Interviewer: The target is a NIPSNAP domain-containing protein from an unclassified Treponema.

Target sequence: MVYLIRNVRVTGDWEKMESAAGDFVKHWAKQPQARSVEAWGNIAGPQDAYRFVAKFDSLADEEKFSLGLMEDKGYWEVMTRFIEVFSLEDDELVRTMD

Starting nanobody, numbered sequentially: QVKLEESGGGLVQAGRSLRLSCAASEHLDDFATLGWFRQAPGKERESVAVISVLGDRTSYADSVKGRFTISRDNAKKTLYLQMNSLKPEDTAVYYCAALGRTRDFGLSWGQGTQVTVSS

Designer: Every structure here, and every gain, loss or tie in binding, is computed rather than measured.

Interviewer: Is binding lost with leucine in place of the binder's Arg101?

Designer: Yes, predicted binding declines sharply. In the starting design, our reference, this CDR3 arginine hydrogen-bonds to the backbone of target Leu88 and Glu89. The mutant has no reliable pose, perhaps because leucine's side chain cannot donate hydrogen bonds.

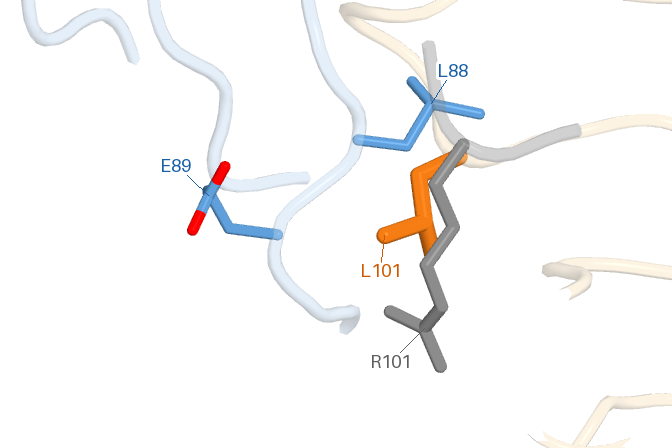
Leucine replacing Arg101, overlaid on the reference pose near Leu88 and Glu89, with the old side chain gray, the new orange and target residues blue. Here and below, any dashes link polar atoms that lie close in one sampled model; the text follows the consensus of the predictions, so the two can differ.

Interviewer: State whether methionine in place of Arg57 is favourable or unfavourable for binding.

Designer: Strongly unfavourable, by prediction. Arg57, in CDR2, forms a salt bridge with target Glu62. Methionine is long but uncharged, which probably explains why the mutant finds no convincing pose.

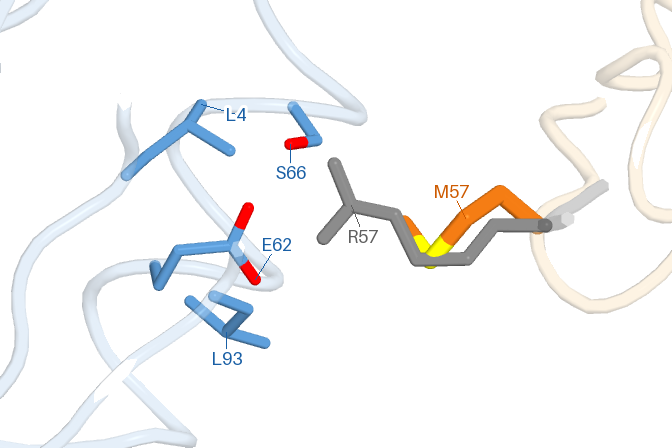
Methionine replacing Arg57, overlaid near Glu62 and Ser66.

Interviewer: Report the expected outcome of proline in place of Arg103 with threonine in place of Gly106.

Designer: Likely much impaired, with no dependable pose. Arg103 makes a backbone hydrogen bond with target Ile83 and rests against Glu84, while Gly106 only grazes Ile83. Proline may disrupt that backbone pairing, but either swap could be responsible.

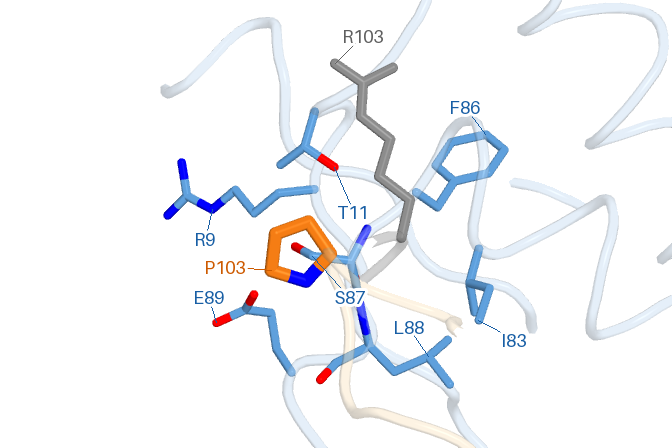
Proline replacing Arg103, overlaid near Ile83 and Phe86.

Interviewer: Would lysine in place of Leu54 be an affinity-maturing change?

Designer: No, it greatly erodes predicted affinity. Leu54 in CDR2 lies against target Leu88, Asp90 and Asp91. Despite those acids, the lysine mutant has no settled pose, so nonpolar packing may matter more here than opposite charge.

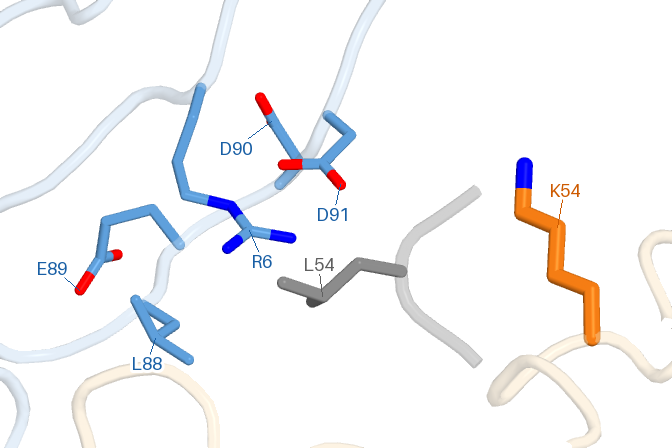
Lysine replacing Leu54, overlaid near Leu88, Asp90 and Asp91.

Interviewer: My colleague thinks methionine in place of Leu54 with asparagine in place of Arg57 binds more poorly than the reference. Is that true?

Designer: Yes, far more poorly in the prediction, and no clear pose emerges. Methionine keeps position 54 nonpolar, but asparagine cannot make the salt bridge to target Glu62. That loss might suffice, though the effects aren't separated.

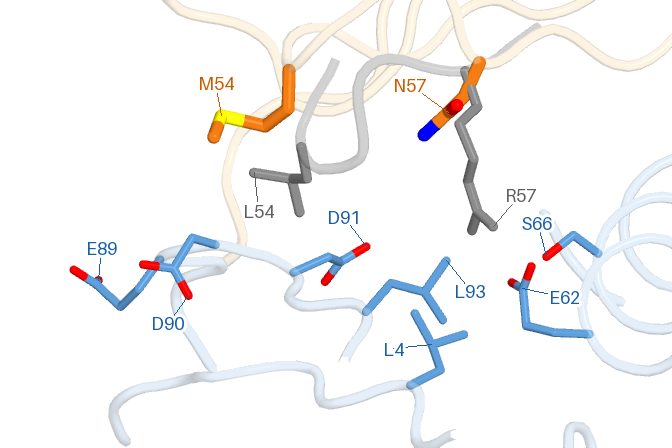
Methionine replacing Leu54 and asparagine replacing Arg57, overlaid near Glu62, Asp90 and Asp91.

Interviewer: Is binding lost with tyrosines in place of Leu54 and Leu99?

Designer: Yes, modelled binding declines. Tyr54 keeps target Asp90 and Asp91 but loses Leu88, while Tyr99 in CDR3 adds Trp76 to its Met79 contact. Binder Arg101 also loses its bond to target Glu89, and binder Thr102 leaves Ser87. The larger rings may unsettle binding along that strand.

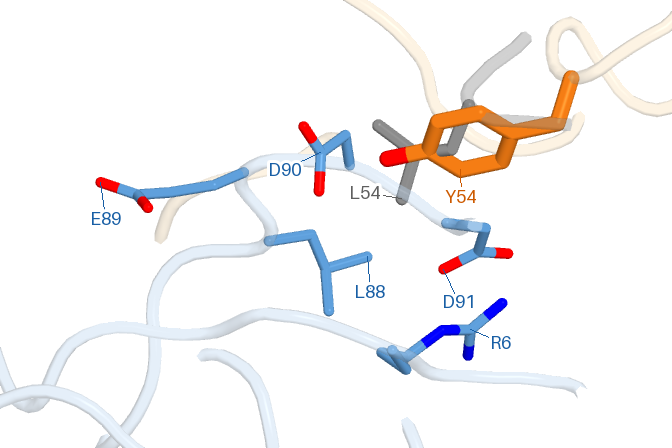
Tyrosine replacing Leu54, beside Leu88, Asp90 and Asp91.

Interviewer: Is glutamate in place of Ser52 with asparagine in place of Thr102 favourable or unfavourable?

Designer: Favourable, as computed, and this becomes the reference. Ser52 in CDR2 hardly reaches target Asp91, whereas the longer glutamate meets Met70 and hydrogen-bonds to Tyr75. Asn102 sits against target Ser87, as threonine does, and binder Lys65 gains a salt bridge with target Glu71. The contacts point toward Glu52, but neither swap is tested alone.

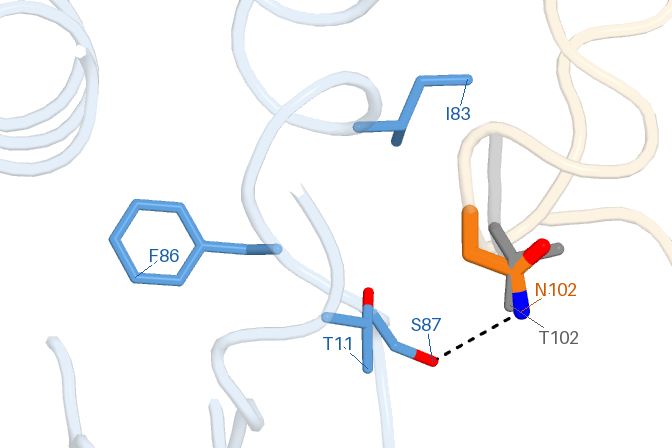
Asparagine replacing Thr102, beside Phe86 and Ser87.

Interviewer: Report the expected outcome of glutamate in place of Gly100 with lysine in place of Arg101.

Designer: Likely severely impaired, without a trustworthy pose. Gly100 skims target Ile83, and Arg101 both touches Leu88 and pairs with its backbone. Glutamate may crowd the loop, or lysine may be a poor substitute despite its charge.

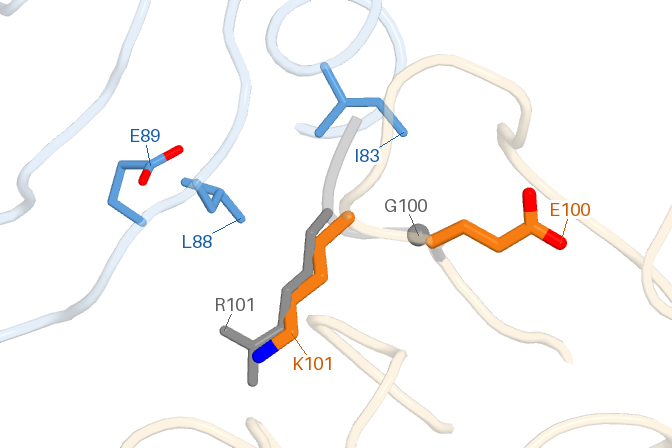
Glutamate replacing Gly100 and lysine replacing Arg101, overlaid near Ile83, Leu88 and Glu89.

Interviewer: Would proline in place of Leu34 mature affinity?

Designer: No, predicted affinity falls steeply. Leu34 in CDR1 only brushes target Trp76, and proline makes no stable contact. So small a loss hardly explains the result; proline may distort the binder's backbone.

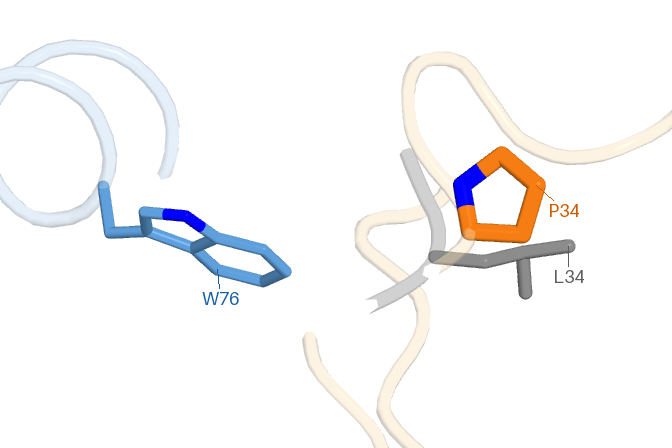
Proline replacing Leu34, near Trp76.

Interviewer: Is my colleague right that asparagine in place of Arg57 with arginine in place of Gly106 binds more poorly?

Designer: Yes, a large drop is predicted, and the pose is unresolved. In this reference, Arg57 bridges to target Glu62, hydrogen-bonds to Ser66 and touches Met70. Asparagine lacks its charge and reach, though a bulky Arg106 near target Ile83 could also hurt.

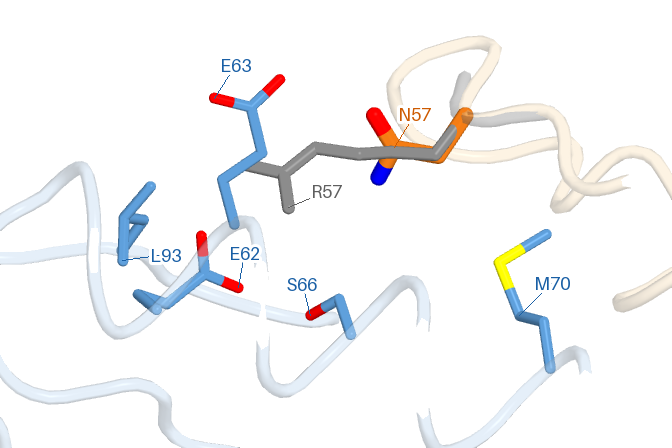
Asparagine replacing Arg57, overlaid near Glu62, Ser66 and Met70.

Interviewer: Is binding lost with leucine in place of Thr33?

Designer: No, a gain is predicted, and the swap is carried forward. Thr33 in CDR1 touches target Tyr75 and Trp76 and hydrogen-bonds to Tyr75. Leucine gives up the bond but keeps both contacts and adds Met79. This greasy helical patch apparently rewards nonpolar coverage more than that bond.

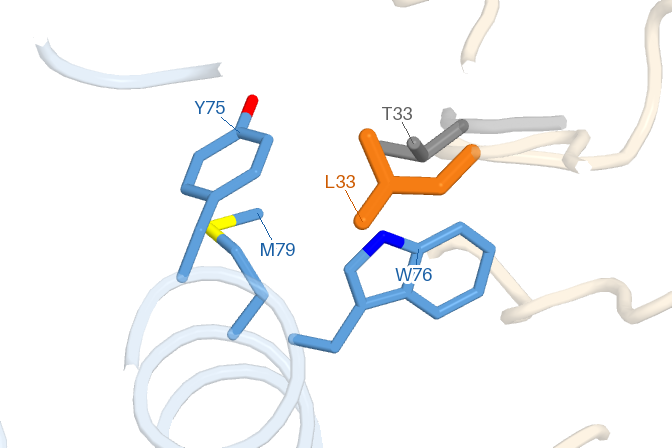
Leucine replacing Thr33, beside Tyr75, Trp76 and Met79.

Interviewer: State whether tyrosine in place of Thr58 with serine in place of Arg103 is favourable.

Designer: It looks neutral in the prediction, so the reference stays. Either residue at 58 scarcely meets target Leu67 and Met70. Serine loses arginine's contacts with target Thr11, Gly12 and Glu84 but keeps the backbone bond to Ile83, suggesting the backbone matters most at 103.

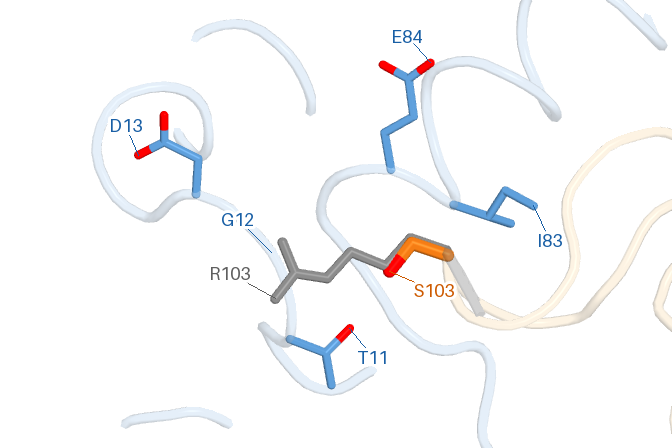
Serine replacing Arg103, near Thr11, Gly12, Ile83 and Glu84.

Interviewer: Report the expected outcome of proline in place of Leu34, now alongside Leu33.

Designer: Likely much impaired again. The faint contact with target Trp76 goes. Binder Val50 also loses Trp76, and binder Arg57 loses Ser66 and Met70, consistent with a distortion spreading into CDR2.

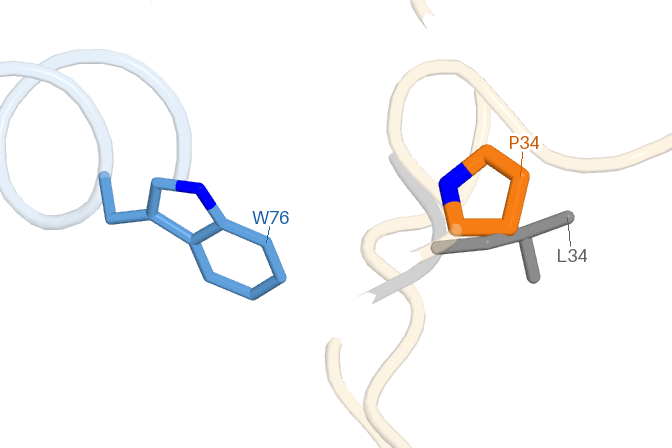
Proline replacing Leu34, with Trp76 drawn.

Interviewer: Would tyrosines in place of Val50 and Ser59 mature affinity?

Designer: Yes, predicted affinity improves, making this the reference. Tyr50 keeps valine's contacts with target Met70 and Trp76, adds Tyr75 and hydrogen-bonds to the Met70 backbone. Tyr59 reaches target Glu71 as well as Met70. Binder Glu52 gains packing on Tyr75 and escapes a like-charge approach to Asp91, although binder Lys65 loses its salt bridge. The rings plausibly cover the helical surface better, and they share the credit.

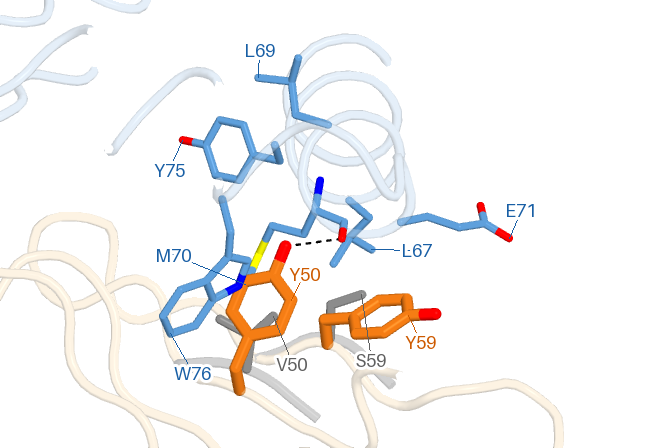
Tyrosines replacing Val50 and Ser59, beside Met70, Glu71, Tyr75 and Trp76.

Interviewer: My colleague thinks proline in place of Ala97 binds more poorly. What is your opinion?

Designer: No, predicted binding is comparable, and the reference stands. Both residues, at the base of CDR3, touch target Trp76. Binder Arg101 loses its packing on target Leu88, at no evident cost.

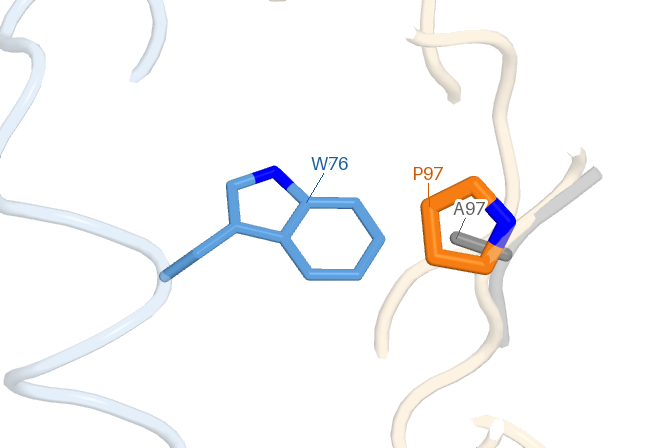
Proline replacing Ala97, beside Trp76.

Interviewer: Is binding lost with leucine in place of Tyr50 and aspartate in place of Glu52?

Designer: Yes, modelled binding declines heavily. Leu50 keeps target Met70 and Trp76 but loses Tyr75 and the hydrogen bond. Glu52 here forms a salt bridge with target Arg6 and bonds to Tyr75; the shorter aspartate loses both and sits near the like-charged Asp91. Reach probably matters, though the swaps aren't separated.

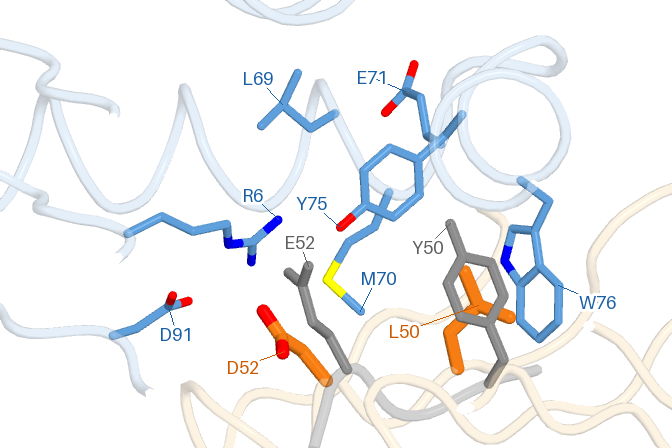
Leucine replacing Tyr50 and aspartate replacing Glu52, near Arg6, Met70, Tyr75 and Asp91.

Interviewer: Which design is best overall?

Designer: The one carrying Leu33, Tyr50, Glu52, Tyr59 and Asn102. It has a confidently modelled interface and is predicted to bind far better than the start.

Its sequence: QVKLEESGGGLVQAGRSLRLSCAASEHLDDFALLGWFRQAPGKERESVAYIEVLGDRTYYADSVKGRFTISRDNAKKTLYLQMNSLKPEDTAVYYCAALGRNRDFGLSWGQGTQVTVSS

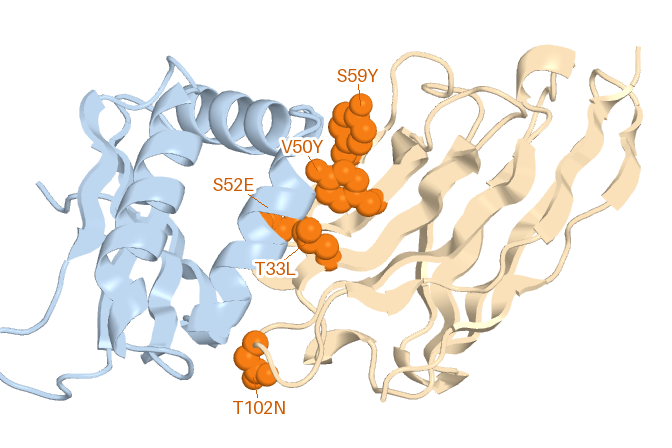
The final complex, with the target pale blue, the binder pale orange and changed side chains as orange spheres.

Interviewer: What does this target want from a binder?

Designer: The predictions favor covering target Met70, Tyr75, Trp76 and Met79 with nonpolar and aromatic side chains: leucine at binder position 33 and tyrosines at 50 and 59, supported by Phe37, Leu99 and Leu107. They favor long charged residues at 52 and 57, glutamate for target Arg6 and Tyr75 and arginine for Glu62. Along the target's strand, they favor keeping binder Leu54 and Arg101 against Leu88, and position 103's backbone bond to nearby Ile83.

They disfavor proline at 34, lysine at 54 and removing the arginine at 57 or 101. Proline at 103, shorter residues at 50 and 52, and replacements for Gly100 or Gly106 also look risky, though each appears only in paired swaps.